Side-chain edits in an antibody Fv against a MerR family transcriptional regulator

The target, a bacterial MerR family transcriptional regulator, has the sequence: MTKQQHRIEITTLCRHYQVERTFFSLLSDIGLIETITIQDSLYVDETDIRLIDKIIRLHRELNINPEGIDVIINLLDRIDDLEQQLTASQNRLGLYENN

The starting Fv, numbered sequentially along each chain, is: VH: QVQLQESGPGLVKPSETLSLTCTVSGGSVSSPNDDWGWIRQPPGKGLEWIGSIDFKGNTYYNPSLKSRVTISVDTSKNQFSLKMNSMTAADTAVYYCAREDRRYWAPPSGRRQNFVDYWGQGTLVTVSS VL: QSALTQPPSVSGAPGQRVAISCTGSSAIKIKYYAIHWYQQLPRTAPKLLIYGNTFRPSGVPDRFSGSQSGTSASLVITGLQPEDEADYFCQSYRKRKRRSVFGTGTKVTVL

Here is the predicted structure of the unmutated complex.
């Protein structure tokens, strides 16, 4: 395929998830999602749909506002990163590091 | 003391592939504290991030260059490399390799905010027809 | 694509205070990101000056300071010295796509 990007319009997501457009505006403002404006319409990259689904579930199932969701996602990413860093460091120590 | 040294050709013909290597000394390309990146600067102009690779081997590229860039690591030689296809005159620039510190997580939301703590000396690559 | 905008140049006499702004576009809300700063002396590689909006790495004089006010970030040089004549770049890092964006650059001239 060429360089075309697969995009989904925000209004489609609003219908699918049954949320107001202002919800996605807030997600964009805090930087949780990235949007692209084309002819006064907002779009997201389709590769971001898993993230959006996770955000919606945290919002609905745990009643967490978007600012709180931002913190949660970042902390989970940090925990995962720290676990991988710990594993990498333990492997280096256990194998005499760079010998 | 960490040091980064770029090596590769200074002259590349149009449409050919640029291949640069960065040799790391005083540190390890497999360190879990660092990402490794490439940044370029056209003469008299600003800095443009090309891409980075993390300690897990994941690569991340500037979207404007993604289709023609590959970054890789050779842990046995303690090096990382840049390949850039289809070079044009617009790609003439000084190319820097860089170490990105990945340990800063900015409050209050805890976003990771990598910064470059060591730069190579830079190597000029000229694309000449 | 979004950019970080800096004034092309600023100048000051030795001993004076200069400030360099770094302003995000409408697509980059810099209050949610840290801004890093780099100094590039003539004919040399850039070097880290400030990270995380305000933190000075070891070896950087305390006359360099950074701040952020939500819509823009600022690098301030007090007690301007001739060796501060250089290009200065701000940078943001967008974690989700690991997208690093540099500012347009500011040339500081010491009069």
């Amino acid at each position: 395929m060429t360089k075309q990007q697969h995009r989904i319009e925000i209004t489609t997501l609003c219908r699918h998830y049954q949320v107001e457009r202002t919800f996605f505006s807030l997600l964009s403002d805090i930087g949780l999602i990235e949007t692209i404006t084309i002819q006064d319409s907002l779009y997201v990259d389709e590769t971001d749909i898993r993230l959006i689904d996770k955000i919606i579930r945290l919002h609905r199932e745990l009643n967490i506002n978007p600012e709180g969701i931002d913190v949660i996602i970042n902390l989970l990413d940090r925990i995962d990163d720290l676990e991988q860093q710990l594993t990498a460091s333990q492997n280096r120590l256990g194998l005499y590091e760079n010998n | 003391q960490v040091q980064l040294q770029e090596s590769g050709p200074g002259l590349v013909k149009p449409s050919e592939t640029l291949s640069l290597t960065c040799t790391v000394s005083g540190g390890s390309v497999s360190s879990p504290n660092d990402d490794w990146g490439w940044i370029r600067q056209p003469p008299g102009k600003g800095l443009e991030w090309i891409g980075s690779i993390d300690f897990k081997g994941n690569t991340y590229y500037n979207p404007s260059l993604k289709s023609r860039v590959t970054i890789s690591v050779d842990t046995s030689k303690n090096q990382f490399s840049l390949k850039m296809n289809s070079m044009t005159a617009a790609d003439t620039a000084v190319y820097y390799c860089a170490r990105e510190d990945r340990r800063y997580w900015a409050p209050p939301s805890g976003r990771r905010q990598n910064f470059v703590d060591y730069w190579g000396q830079g190597t000029l690559v000229t694309v000449s027809s | 694509q979004s950019a970080l905008t800096q004034p092309p140049s600023v100048s000051g006499a030795p001993g004076q205070r200069v400030a360099i702004s770094c302003t995000g576009s409408s697509a980059i809300k810099i209050k949610y990101y840290a801004i890093h700063w780099y100094q590039q002396l003539p004919r040399t590689a850039p070097k880290l000056l400030i990270y995380g909006n305000t933190f000075r790495p070891s070896g950087v004089p305390d006359r360099f300071s950074g701040s952020q006010s939500g819509t823009s970030a600022s690098l301030v040089i007090t007690g301007l010295q001739p060796e501060d004549e250089a290009d200065y770049f701000c940078q943001s890092y967008r974690k989700r796509k690991r997208r690093s964006v540099f500012g347009t650059g500011t040339k500081v001239t010491v009069l």

All structures and binding effects reported here come from prediction rather than measurement.

The variant combining heavy R102H and R111V with light Y32H and R94K is predicted to bind less strongly than the starting design, the initial template. Three salt bridges to the target disappear at the edited positions: heavy 102 to D81, heavy 111 to D70 and light 94 to E34. Heavy V111 also lacks the hydrogen bond to the backbone of target I30, and light H32 keeps I30 but releases D29. Lost charge pairing is a plausible cause, although no edit is isolated.

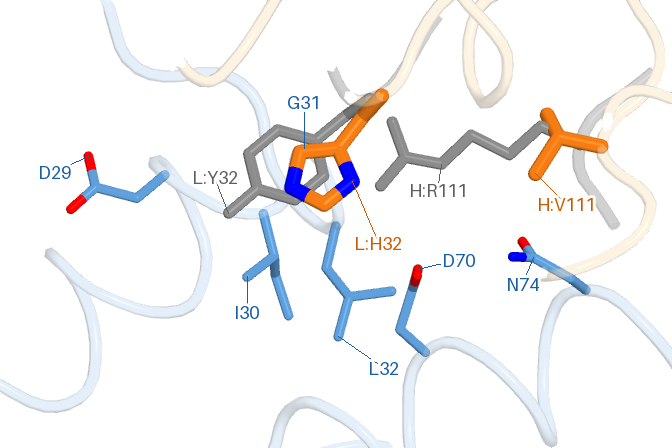
Heavy R111V and light Y32H near target D29, I30, D70 and N74, with old side chains gray, new ones orange and target residues blue. Each close-up shows one of several predicted models, with close polar atoms joined by dashes; only those that persist from model to model count as bonds in the text.

For heavy R102L with G110E, the predicted outcome is far worse than the template. No reliable pose emerges, so contacts cannot be compared. Leucine cannot form the salt bridge to target D81, and glutamate adds negative charge near an acidic helix; either could be responsible.

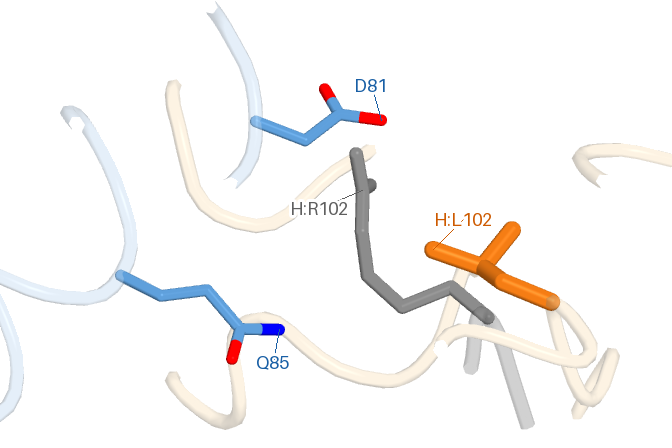
Heavy R102L with target D81 and Q85.

Engineered into the template, heavy P32H, W105D and G110T with light R94Y roughly preserve predicted binding. The pose shifts. Heavy D105 gives up the tryptophan's packing on target D77, R78 and D81, and light Y94 loses target E34. Meanwhile, heavy H32 extends to target A88 and S89, and heavy T110 reaches target L75. Gains may offset losses, and the template is retained.

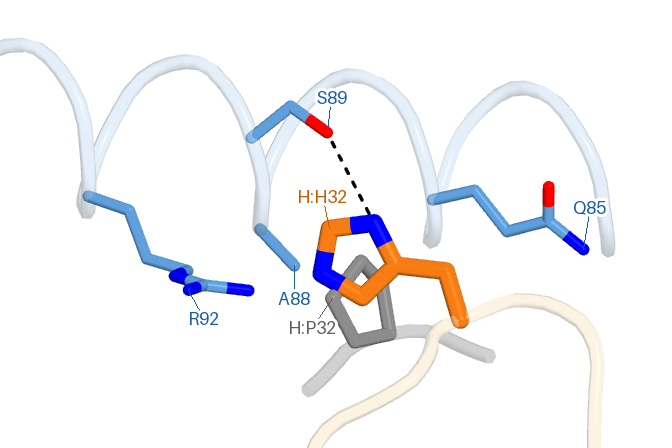
Heavy P32H with target Q85, A88, S89 and R92.

The heavy R111K variant is expected to bind more tightly than the template. In CDR-H3, lysine keeps both the salt bridge to target D70 and the hydrogen bond to the I30 backbone, while adding packing on N74. Elsewhere, heavy K56 and light K97 gain salt bridges to target D80 and D45, respectively, so the benefit may be partly indirect. This variant becomes the template.

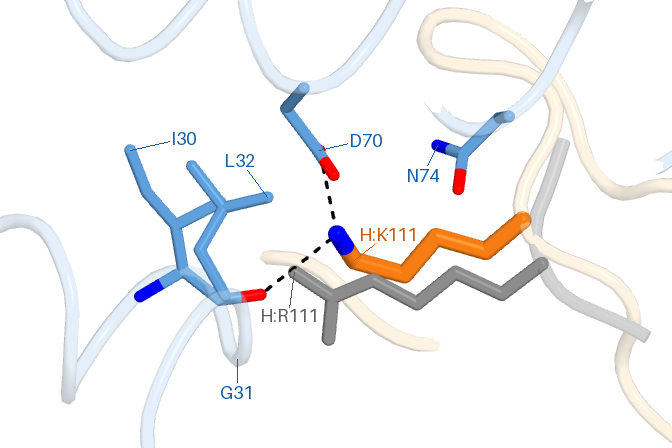
Heavy R111K with target I30, D70 and N74.

The light K29F variant, set against the template, is a weaker predicted binder. This CDR-L1 lysine only grazes target D29 in the template, and phenylalanine finds no stable contact. So small a change explains little, though a positive charge may help near aspartate even without a steady salt bridge.

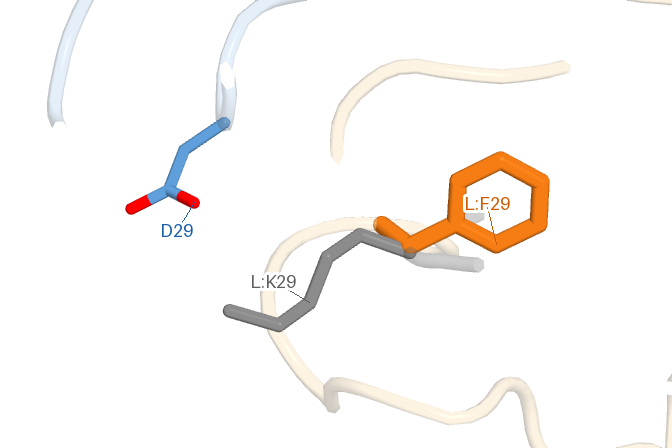
Light K29F with target D29.

The heavy S109V variant is predicted to bind less strongly. Serine in this CDR-H3 position hydrogen-bonds to target D70 and, through its backbone, to target N74. Valine replaces both bonds with packing on target V71, which appears to be insufficient compensation.

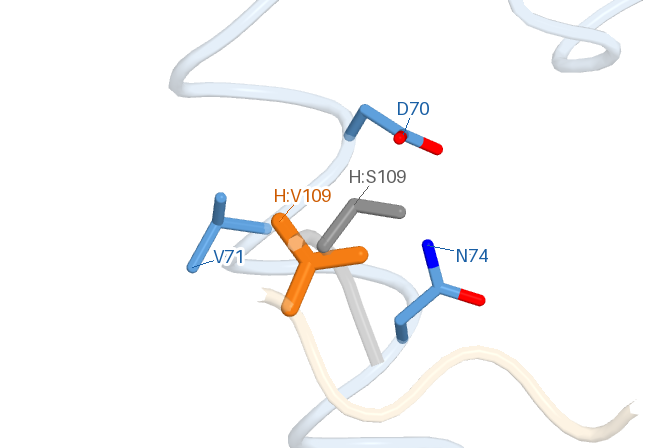
Heavy S109V with target D70, V71 and N74.

With heavy V29I, K56T, W105F and G110L together, the prediction is worse than for the template. Heavy T56 loses the salt bridge to target D80, and the smaller ring of heavy F105 fails to hold target D77, R78 and D81. Heavy L110 merely brushes the target, while heavy 29 makes no stable contact in either form. Heavy S109 also loses its bond to target N74, leaving several possible causes.

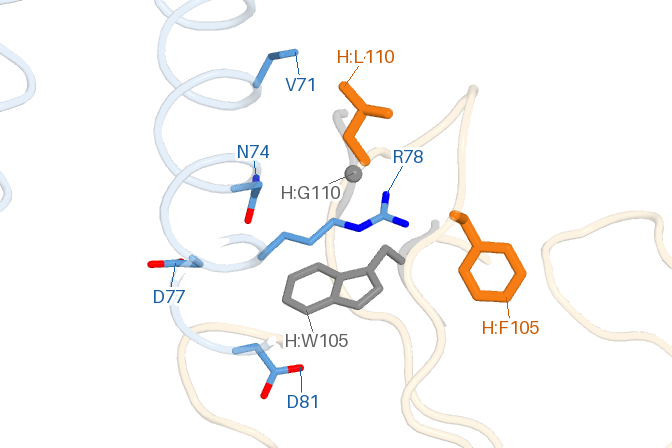
Heavy W105F and G110L with target V71, N74, D77, R78 and D81.

Introduced into the template, heavy S109T leaves predicted binding about unchanged. Threonine packs on target V71 as valine does, but retains the hydrogen bonds to target D70 and N74. The comparison suggests that hydrogen bonding here matters more than added packing. The edit is not adopted at this step.

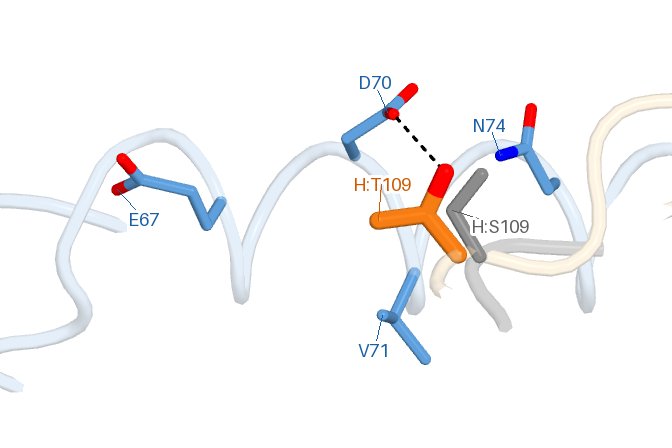
Heavy S109T with target D70, V71 and N74.

The heavy S28G variant is modelled to bind about as tightly as the template. Neither serine nor glycine engages the target steadily from this CDR-H1 position, consistent with a dispensable side chain. The template stays.

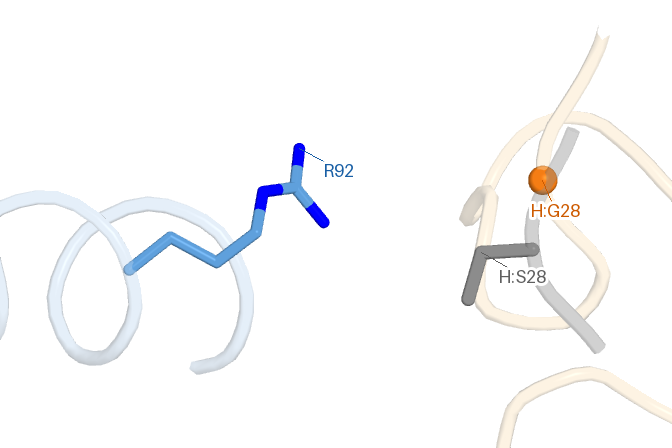
Heavy S28G with target R92.

The variant pairing heavy G110F with light K97R, set against the template, is a stronger predicted binder. Where glycine scarcely meets target N74, phenylalanine packs on target L75, a suitable hydrophobic partner. In CDR-L3, arginine keeps the lysine's contacts with target E34 and D45 and adds a salt bridge to E34. Either edit could contribute, and both enter the template.

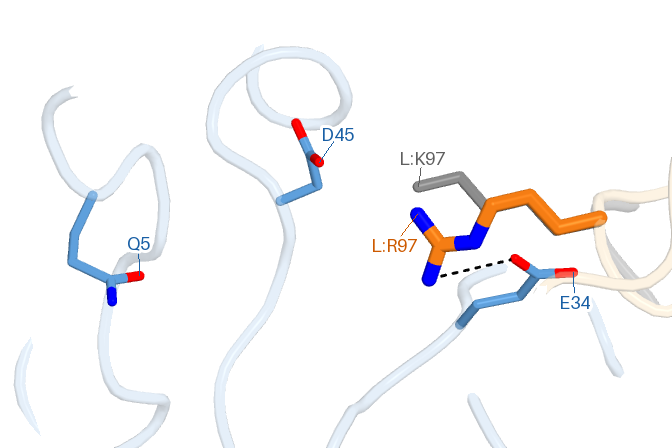
Light K97R with target E34 and D45.

The variant with heavy S109T and K111R and light K95N and R97K is predicted to bind more strongly. Light N95 exchanges a salt bridge to target D77 for a hydrogen bond to target N74, while neighboring light R96 takes over D77. Heavy T109 keeps only the backbone bond to target N74, heavy R111 still holds target I30 and D70, and light K97 pairs with target D48 instead of E34 and D45. The gain may reflect a better arrangement of polar partners, but cannot be assigned to one edit. All four pass into the template.

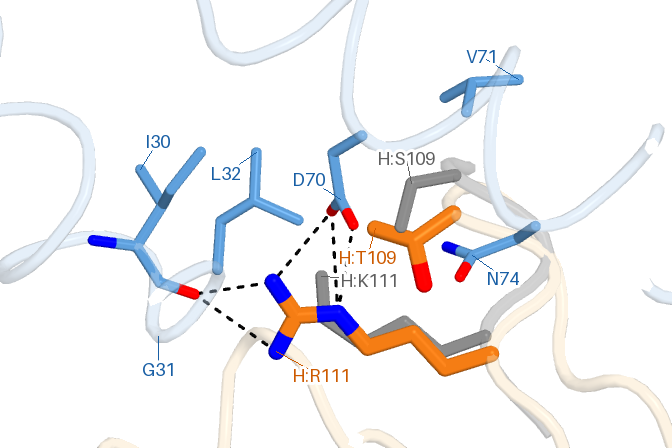
Heavy K111R and S109T with target I30, D70, V71 and N74.

For heavy R111Y, the computed result is far worse than the template. Tyrosine still hydrogen-bonds to the backbone of target I30, and it packs on target D70 and N74, but the salt bridge to D70 becomes a neutral hydrogen bond. Since both lysine and arginine serve here, positive charge is the likely requirement.

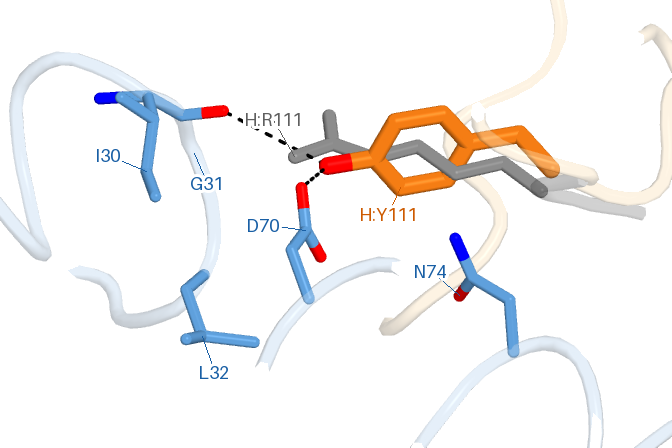
Heavy R111Y with target I30, D70 and N74.

Built into the template, heavy N33T and K56N approximately maintain predicted binding. Heavy 33 gives up only a glancing contact with target Q85. In CDR-H2, asparagine loses the lysine's packing but keeps the hydrogen bond to target Q84, suggesting that charge is unnecessary there. Neither edit is carried forward.

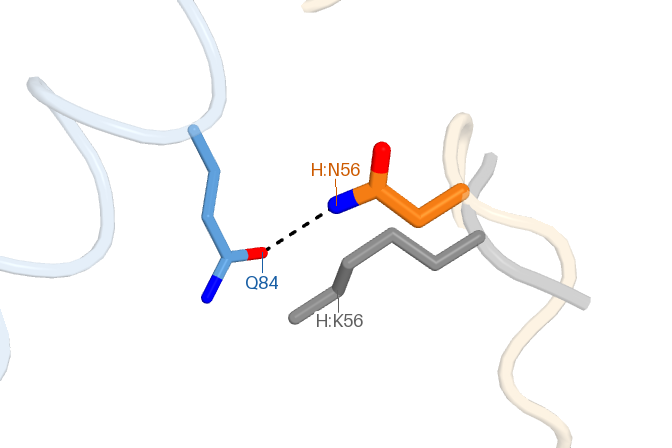
Heavy K56N with target Q84.

The light Y32Q, Y33S, R94K and R96L variant is expected to bind less tightly than the template. Light Q32 and K94 preserve contacts with target I30 and E34, respectively, and light S33 loses only a marginal one. Light L96 abandons target N74 and D77 to pack on target L32, I33 and E34. Although light R98 picks up D77, light K29 loses target D29. These polar losses may outweigh the new packing.

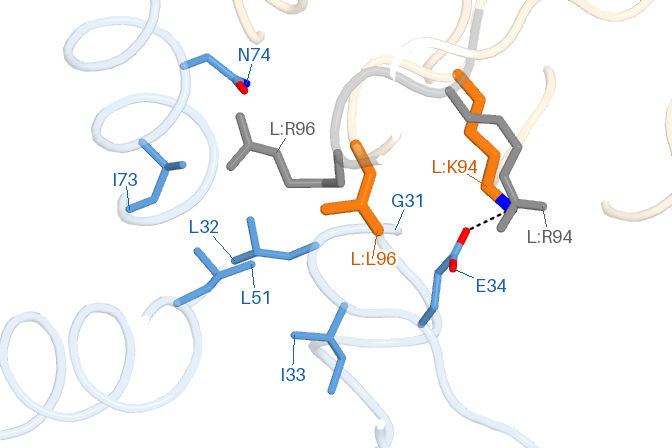
Light R96L and R94K with target L32, I33, E34 and N74.

The heavy D54N and T109F variant, set against the template, is an equivalent binder in the prediction, and is not adopted. Heavy 54 has no stable target contact before or after. Heavy F109 packs on target E67 and keeps the backbone bond to target N74. A hydroxyl therefore seems optional; what serine, threonine and phenylalanine share, and valine lacks, is that backbone bond.

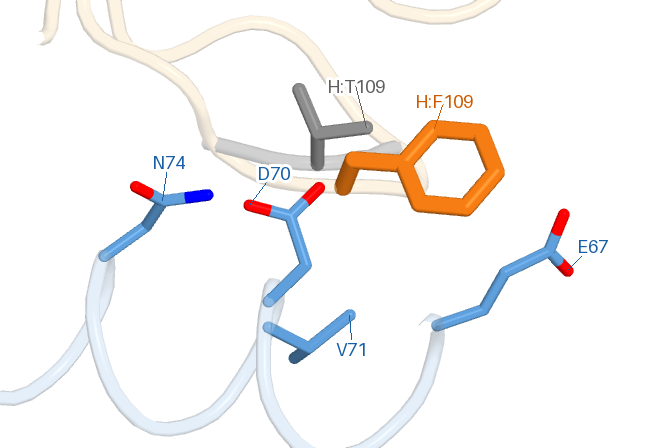
Heavy T109F with target E67 and N74.

The heavy W105D variant is predicted to bind far less strongly. Tryptophan lies across target D77, R78 and D81, whereas aspartate makes no lasting contact and brings negative charge near two carboxylates. Heavy Y104 gains contacts with target D77 and R78, apparently without compensating. The earlier tolerance of this edit may have depended on its accompanying edits and shifted pose.

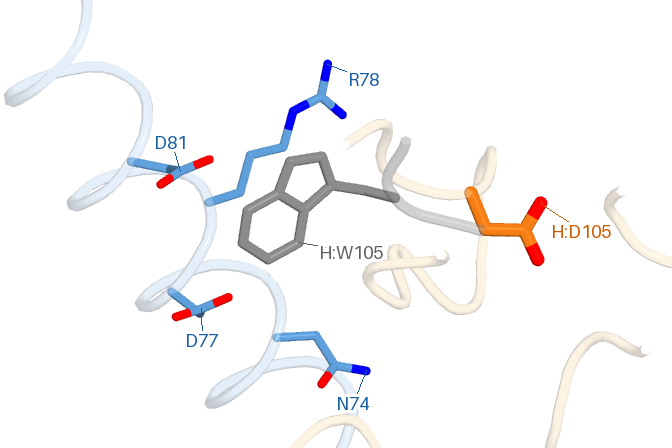
Heavy W105D with target D77, R78 and D81.

For light N95D, the prediction is worse than for the template. Asparagine hydrogen-bonds to target N74, which the similarly sized aspartate hardly reaches. Loss of the amide donor, and possibly repulsion from target D77, would account for this.

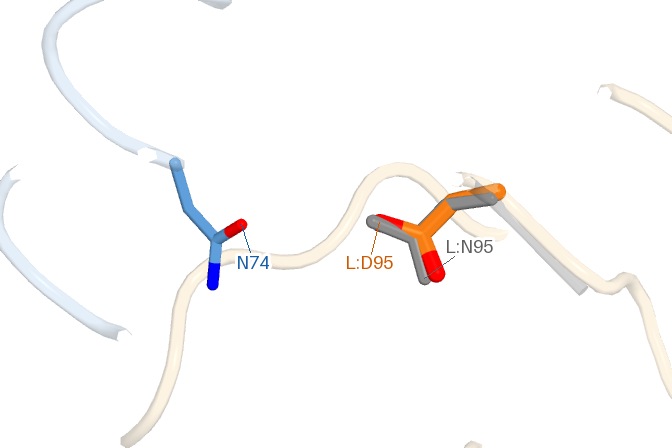
Light N95D with target N74.

Engineered into the template, heavy A106P, T109S and F110G with light Y33F loosen predicted binding. Heavy S109 keeps the bond to target N74, and light F33 gains packing on target G31, but heavy G110 no longer packs on target L75. The unedited heavy W105 also loses its packing, perhaps because proline and glycine reshape CDR-H3, although heavy P106 itself makes no stable contact.

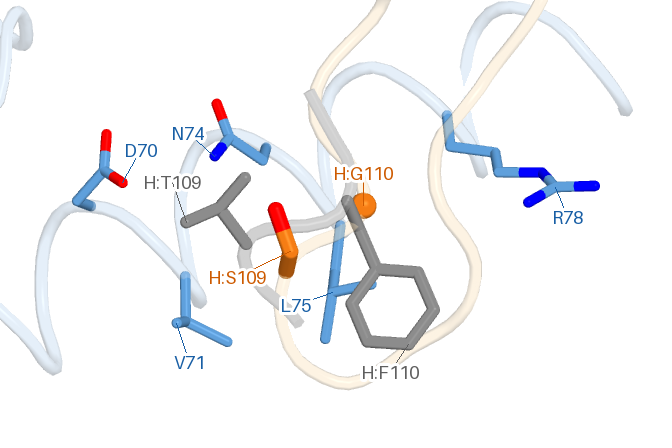
Heavy T109S and F110G with target N74, L75 and R78.

The best design overall is the last template, which has a confidently modelled interface and is predicted to bind far better than the start. After the reversions at heavy 111 and light 97, its net edits are heavy S109T, heavy G110F and light K95N.

Its sequence is: VH: QVQLQESGPGLVKPSETLSLTCTVSGGSVSSPNDDWGWIRQPPGKGLEWIGSIDFKGNTYYNPSLKSRVTISVDTSKNQFSLKMNSMTAADTAVYYCAREDRRYWAPPTFRRQNFVDYWGQGTLVTVSS VL: QSALTQPPSVSGAPGQRVAISCTGSSAIKIKYYAIHWYQQLPRTAPKLLIYGNTFRPSGVPDRFSGSQSGTSASLVITGLQPEDEADYFCQSYRNRKRRSVFGTGTKVTVL

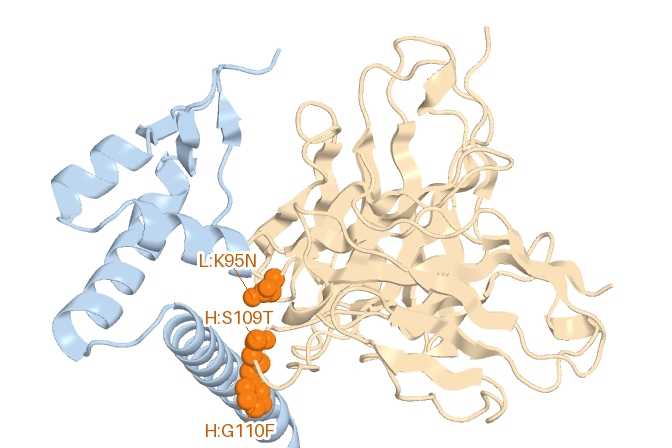
The final complex, with the target pale blue, the binder pale orange and side chains that differ from the start as orange spheres.

The predictions favor a binder that meets this acidic surface with positive charges and large aromatic rings, chiefly from CDR-H3 and CDR-L3. The clearest preferences are arginine or lysine at heavy 111, holding target D70 and the I30 backbone, and tryptophan at heavy 105, covering target D77, R78 and D81. Target N74 is best served by a backbone hydrogen bond from heavy 109 and by asparagine rather than aspartate at light 95, and lysine is preferred to phenylalanine at light 29, beside target D29. Evidence from combined edits also supports phenylalanine at heavy 110 on target L75, and arginines at heavy 102 and light 96 for target D81 and D77, respectively. Basic residues at light 94 and 97 complete the interface at target E34 and D48, while heavy 28, 33, 54 and 56 appear more permissive. The predictions generally disfavor acidic side chains at heavy 105 and light 95, valine at heavy 109, and trading the central salt bridges for neutral packing.